Designing a minibinder against a TonB C-terminal domain

Target, a TonB C-terminal domain-containing protein from Spirosoma pollinicola: MNPFGTYLRQNMKYPQAARQAQKEGKVFVNFIVNERGGIEEARVLKSLDSELDAEAVRLVQRMPAWTPGKVNGSVVACRYNLPIPFDL

Starting binder, 67 residues: SSSEFEFEMEIEFPKLDRSSGSPSPEPGPDTLTYRFKRSGLTEEEVDEIFSEFMENPNEAVEKYANE

This is the structural model for those sequences.
């Protein structure tokens, strides 16, 4: 069990410079969940701040394995766009 | 802290029959894209919806795409 809010609270390392500058908002991370449930090609689609962007990608890359999607009964890679909220 | 949260996610499936290729980063003729946005959720509800997408993406799309 790894609820999204709990995952973020337990794993987020809010960059100190961004915290001091009171930077908040969402970083949109686009990534592939491959046919084995692993995360590939994580990247920022909508930038907020370079340090927050880097932390958002790190958080996505460290997620536990996802269940891959299926099309016509066959496992396929799927692409996701997931906003990572940074709130102080 | 508020009990009102927002869940937002986009997921893209290959549109054709069997496929093991990587989908593009943007929607195209060979993909089917589902976008989900809900407001007014408790933190627990957001966690449950997110877990459903992580654990059962096809069922989650069917469940939430028609709300």
């Amino acid at each position: 069990m790894n609820p999204f809010g709990t995952y973020l609270r337990q794993n987020m390392k809010y960059p100190q410079a961004a915290r001091q500058a009171q930077k908040e908002g969402k970083v949109f991370v686009n990534f592939i969940v491959n046919e084995r449930g692993g995360i590939e090609e994580a990247r920022v689609l909508k930038s907020l701040d370079s340090e927050l962007d880097a932390e958002a990608v790190r958080l996505v890359q460290r997620m536990p394995a996802w269940t891959p999607g299926k099309v016509n009964g066959s496992v396929v890679a799927c692409r996701y766009n997931l906003p990572i909220p940074f709130d102080l | 802290s508020s009990s009102e949260f927002e869940f937002e996610m986009e997921i893209e499936f290959p549109k054709l029959d069997r496929s093991s290729g990587s989908p593009s980063p943007e929607p195209g003729p060979d993909t089917l894209t589902y976008r989900f946005k809900r407001s007014g959720l408790t933190e627990e509800e957001v966690d449950e919806i997110f877990s459903e997408f992580m654990e059962n993406p096809n069922e989650a799309v069917e469940k939430y795409a028609n709300e």

The binder's first strand pairs with the target's strand at R79 and N81, while its first helix covers a hydrophobic patch formed by target F4, W66 and L82. Binder acids meet target K26 and R9. All structures and changes in binding here are computed, and none is confirmed by measurement. Substitutions always refer to the binder, and each variant is made from the incumbent, the best design so far.

1. D17P/P25L changes loop residues: D17 has no steady target contact, and P25 only grazes target R79. The mutant's predicted binding is enhanced, and it becomes the incumbent. P17 rests on target V71 and S74, L25 lies against target A77, C78 and R79, and binder E26 gains a salt bridge to target R43. Some strand packing is lost, but the new nonpolar loop contacts probably outweigh it.

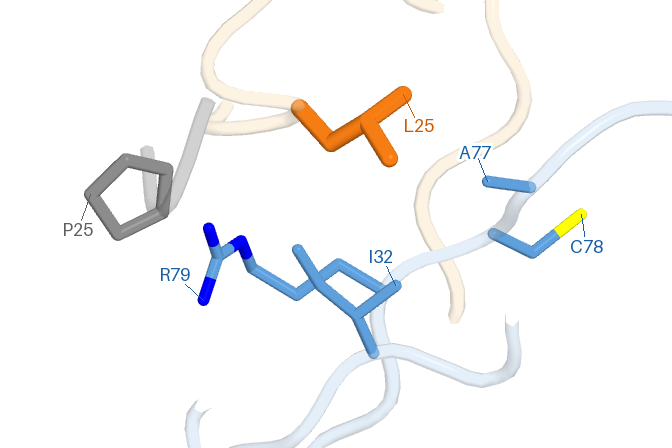
P25L near target I32, A77, C78 and R79, with the old side chain gray, the new one orange and target residues blue. Dashes in these pictures mark polar contacts in a single prediction; a bond that most other predictions lack is treated as absent in the text.

2. E10D/D47E shortens strand residue E10, whose backbone pairs with target N81, and lengthens helix residue D47, which touches target P3 and hydrogen-bonds to the G5 backbone. After these substitutions, the binder is expected to show a large loss in affinity relative to the incumbent. The pose shifts, D10 pairs with target N72 instead, and E47 has no steady contact. Charge is conserved, so side-chain length or backbone preference may matter.

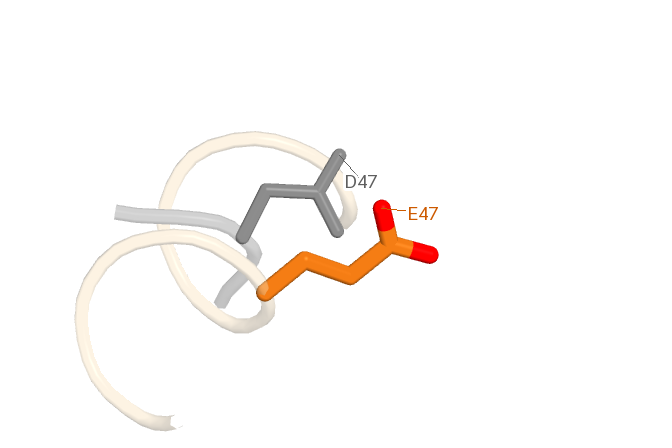
D47E, with the old binder overlaid on the new pose and no target residue close enough to draw.

3. E6D/E26S alters loop glutamates: E6 forms a salt bridge with target K26, and E26 with target R43 and R79. Carrying this pair, the binder is impaired in predicted binding. D6 scarcely reaches target K26, S26 has no steady partner, and neighboring binder L25 loses packing. These basic target residues seem to need acids with enough reach.

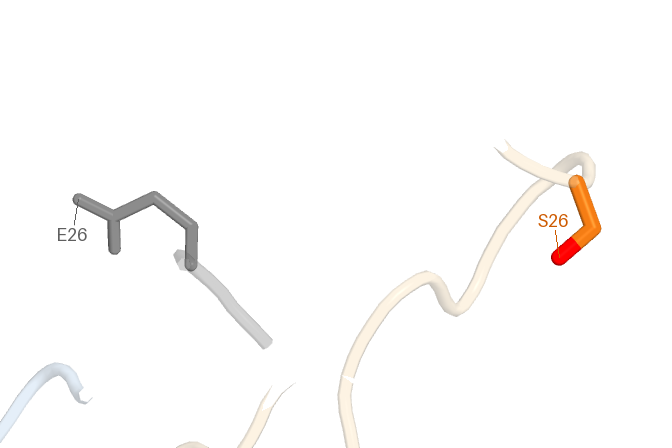
E26S, with the old binder overlaid on the new pose and no target residue close enough to draw.

4. E8L/L25Q/E43D/M54I spans the interface. Strand residue E8 meets target K26, F28 and P83; L25 covers target A77 to R79; in the helix, E43 pairs with target R9, and M54 touches target M1, P64, W66 and the T67 backbone. Prediction places the variant far below the incumbent. No reliable pose emerges, so the loss cannot be traced to any one substitution.

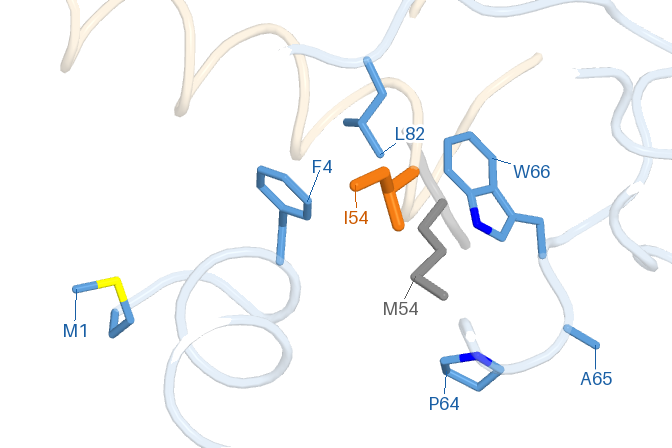
M54I near target M1, F4, P64, A65, W66 and L82.

5. F13I/S22R replaces strand residue F13, which lies on target C78, and loop residue S22, which has no steady partner. Under these substitutions, the modelled interface becomes stronger, and both are carried forward. I13 keeps the C78 contact, and R22 forms a salt bridge with target E40. The added charge pair may help, as may isoleucine's preference for strands.

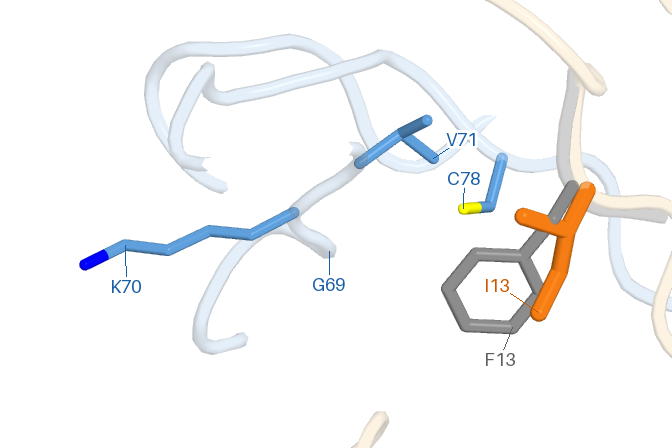
F13I near target G69, K70, V71 and C78.

6. E4D/F50M changes loop residue E4, with no steady contact, and helix residue F50, which sits on target F4, W66 and L82. Predicted binding worsens. D4 remains free, M50 misses target W66, and binder E6 and E8 lose their salt bridges to target K26. These losses may explain the result, but which substitution causes them is unclear.

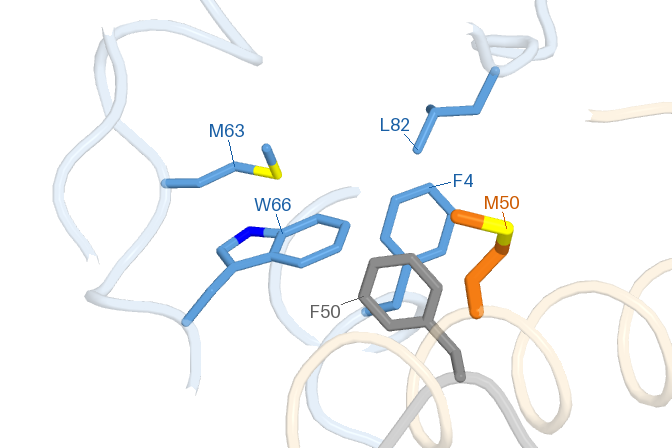
F50M near target F4, M63, W66 and L82.

7. M9F/I13Y/R22T/F50L changes strand residues M9 and I13, which lie on target Y80 and C78 respectively, along with R22, the partner of target E40, and F50 on the hydrophobic patch. The mutant's predicted binding is greatly diminished. F9 moves to target L82, and Y13 adds contacts with target G69, K70 and V71. However, L50 misses target W66, and the salt bridges to target E40 and K26 disappear. The extra aromatic contacts apparently do not compensate.

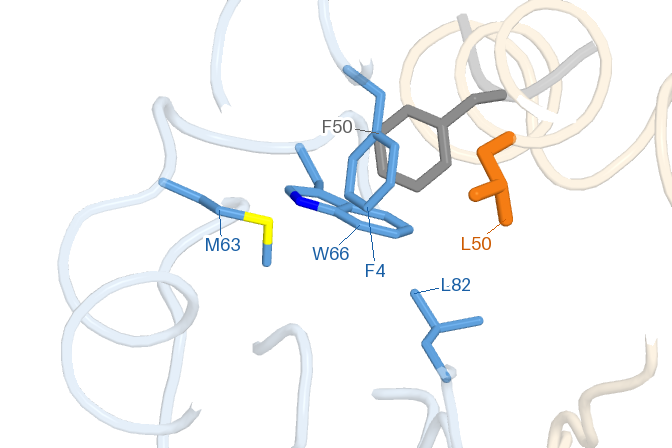
F50L near target F4, M63, W66 and L82.

8. P17A/F50M alters the proline resting on target V71 and S74 and the phenylalanine on the patch. Afterward, the binder shows a computed loss in affinity. M50 keeps target F4, W66 and L82 this time, while A17 only brushes target V71, S74 and V76. Losing proline's packing and rigidity is a plausible cause, though it is not tested alone.

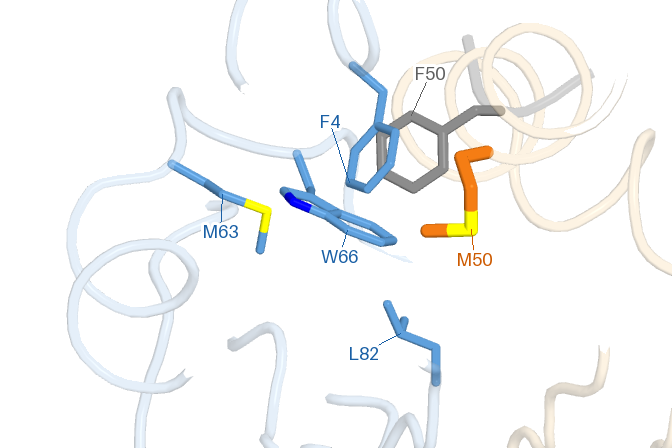
F50M near target F4, M63, W66 and L82.

9. R22S/L25Y/F53L/P57I replaces R22, paired with target E40; L25, against target I32 and A77 to R79; and helix residues F53, which grazes target W66 and Y80, and P57, on target T67. Carrying these, the binder is severely impaired in predicted binding. Its placement is too uncertain to read contacts from. Removing a charge pair or crowding position 25 could contribute.

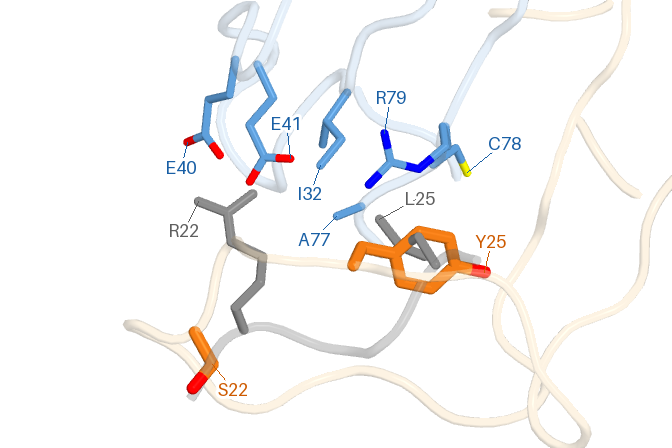
L25Y and R22S near target I32, E40, E41, A77, C78 and R79.

10. E10L/P14I/P17W/F53Y changes E10, paired with target N81; P14, on target V76; P17, on target V71 and S74; and the lightly engaged F53. The computed outcome falls far below the incumbent, with no dependable pose. Replacing both prolines may loosen the end of the strand and its loop, but there are no contacts to check this against.

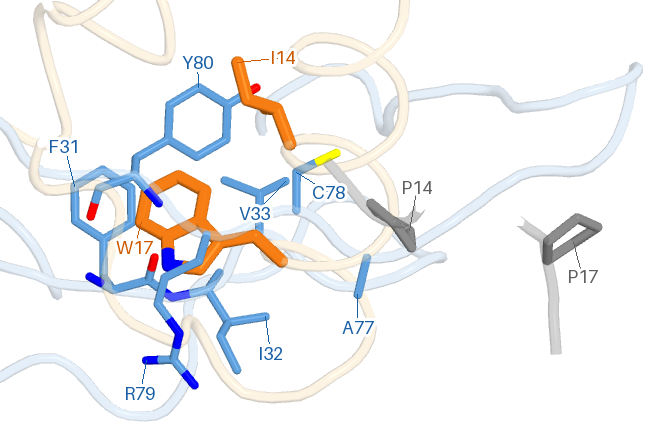
P17W and P14I, overlaid on the earlier design's pose, near target F31 to V33 and A77 to Y80.

11. E12Q/R22Q neutralizes strand residue E12, which packs against target R79 and pairs with its backbone, and R22, the partner of target E40. The interface is predicted to become weaker. Q12 keeps the backbone bond but loses the packing, and Q22 has no steady contact. A new salt bridge from binder R18 to target E35 seems not to replace the lost charge complementarity.

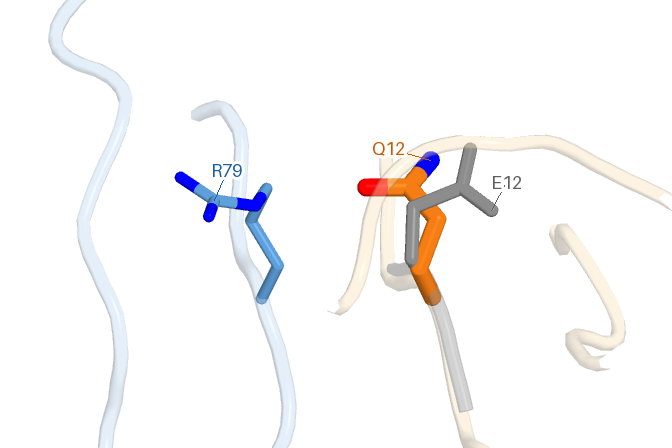
E12Q beside target R79.

12. P27S/F36I/F50M/S51R changes F50 on the patch, plus residues without steady target contacts in a loop (P27), the second strand (F36) and the first helix (S51). Predicted binding improves, and this variant becomes the incumbent. M50 retains target F4, W66 and L82, while the other new residues stay unengaged. Binder M9 gains target L82 and binder I11 gains target C78, but other packing is lost, including binder L25 on C78. The contacts do not clearly explain the gain, and since earlier F50M variants fared worse, methionine cannot simply be credited.

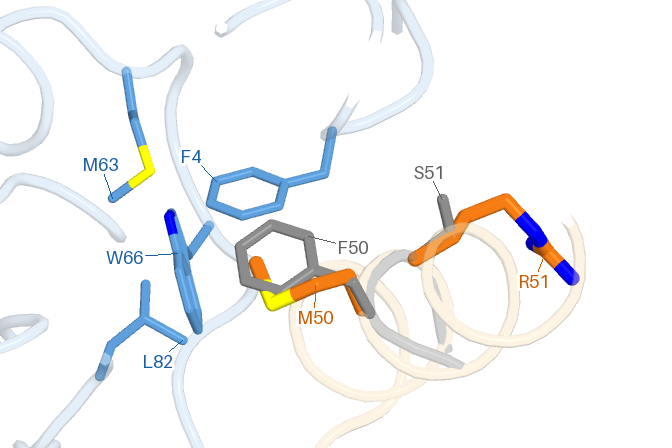
F50M and S51R, shown with target F4, M63, W66 and L82.

13. I11A/E12D/E43N/M50I alters strand residues I11, on target C78 and Y80, and E12, on target R79, plus E43, paired with target R9, and M50 on the patch. The mutant's modelled binding is sharply diminished. D12 keeps its contacts, but A11 loses target C78, N43 loses target R9, and I50 loses target W66. The salt bridge from binder E6 to target K26 also goes. These losses probably add up.

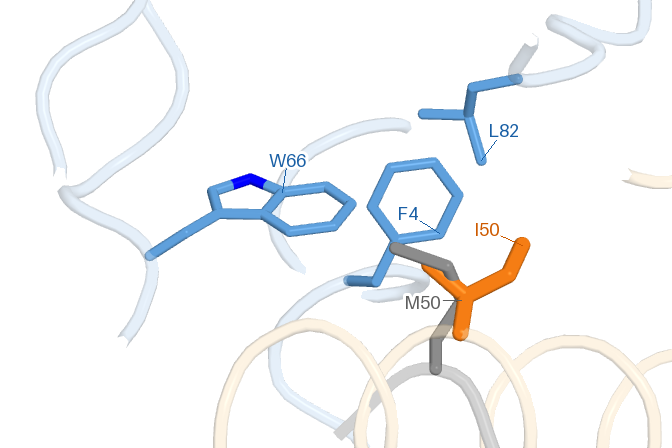
M50I near target F4, W66 and L82.

14. D30N/V61A changes a loop residue and one in the second helix, neither in steady contact with the target. The binder is expected to suffer a large loss in affinity. The new residues also stay unengaged, yet the pose shifts, breaking contacts from binder E6, E8 and M9 to target K26, F28 and L82. The effect may be indirect, through the binder's own fold.

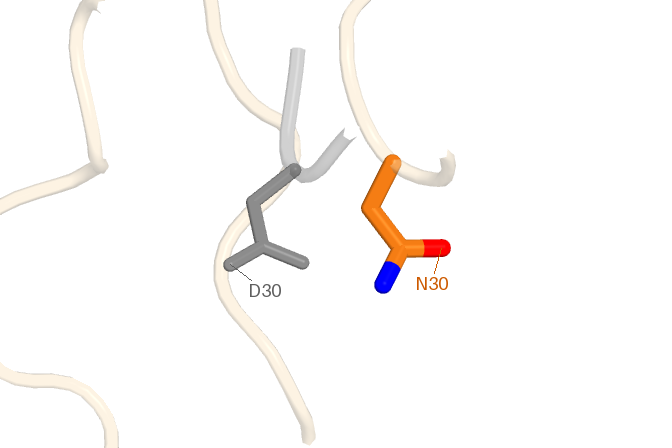
D30N, with no target residue close enough to draw.

15. E12D/E43R changes the acids facing target R79 and R9. Carrying both, the binder is strongly impaired in predicted binding. D12 keeps only its backbone bond, R43 puts a positive charge beside target R9, and binder D47 lets go of target P3 and G5. Repulsion probably displaces this end of the helix, although E12D may contribute.

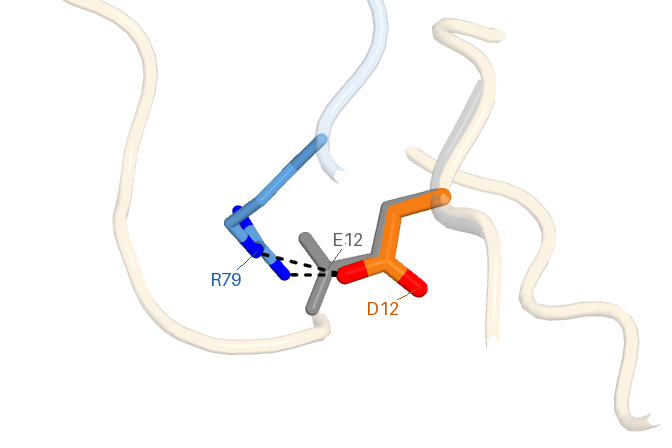
E12D beside target R79.

16. E12Q/L25P/D47E/M54Q replaces E12 on target R79; L25, which now only skims R79; D47 at target P3 and G5; and M54 on target W66 and T67. Prediction puts this variant far below the incumbent and yields no trustworthy pose. E12Q and D47E both appeared in earlier losing variants, and glutamine is a polar match for tryptophan's largely nonpolar surface, but no cause is isolated.

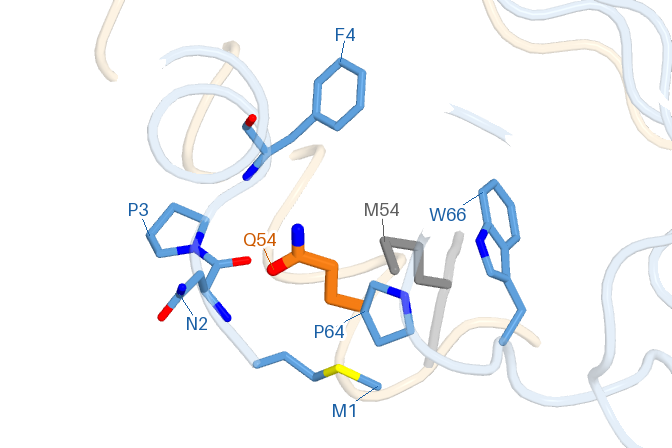
M54Q, overlaid on the earlier design's pose, near target M1 to F4, P64 and W66.

Variant 12 is the best design overall, with a confidently modelled interface and far better predicted binding than the start. It carries F13I/D17P/S22R/P25L/P27S/F36I/F50M/S51R.

Final binder: SSSEFEFEMEIEIPKLPRSSGRPSLESGPDTLTYRIKRSGLTEEEVDEIMREFMENPNEAVEKYANE

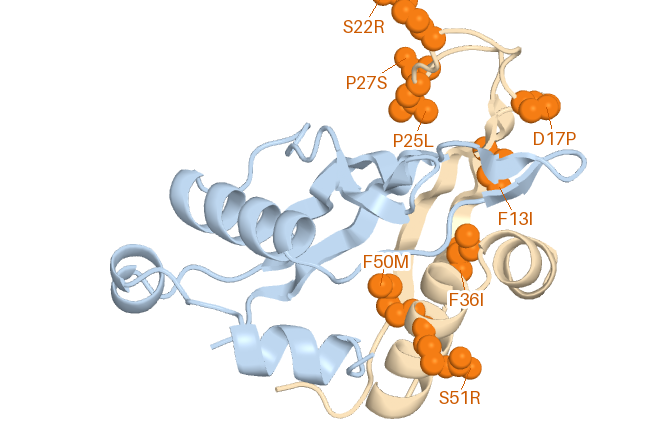
The final complex, with the target pale blue, the binder pale orange and side chains that differ from the start as orange spheres.

The predictions favor a binder strand paired through E10 and E12 with target N81 and R79, with nonpolar side chains at 9, 11 and 13 covering target L82, Y80 and C78. They favor prolines at 14 and 17 against target V76, V71 and S74. On the helix, they favor methionine or phenylalanine at 50 and methionine at 54 to reach target W66, with backbone bonds from 54 and 55 to target T67 and from binder N58 to target K70.

Around this core, the preferred residues are glutamates at 6, 12 and 43, facing target K26, R79 and R9, and aspartate at 47 beside target P3 and G5. Binder R22 and L25 arrive with predicted gains, but neither holds a firm contact in the final model.

The predictions disfavor shortening or neutralizing those glutamates, placing a positive charge near target R9, putting leucine or isoleucine at 50, and altering the binder's D30 and V61 together. Because every variant combines substitutions, these preferences for individual positions remain inferences.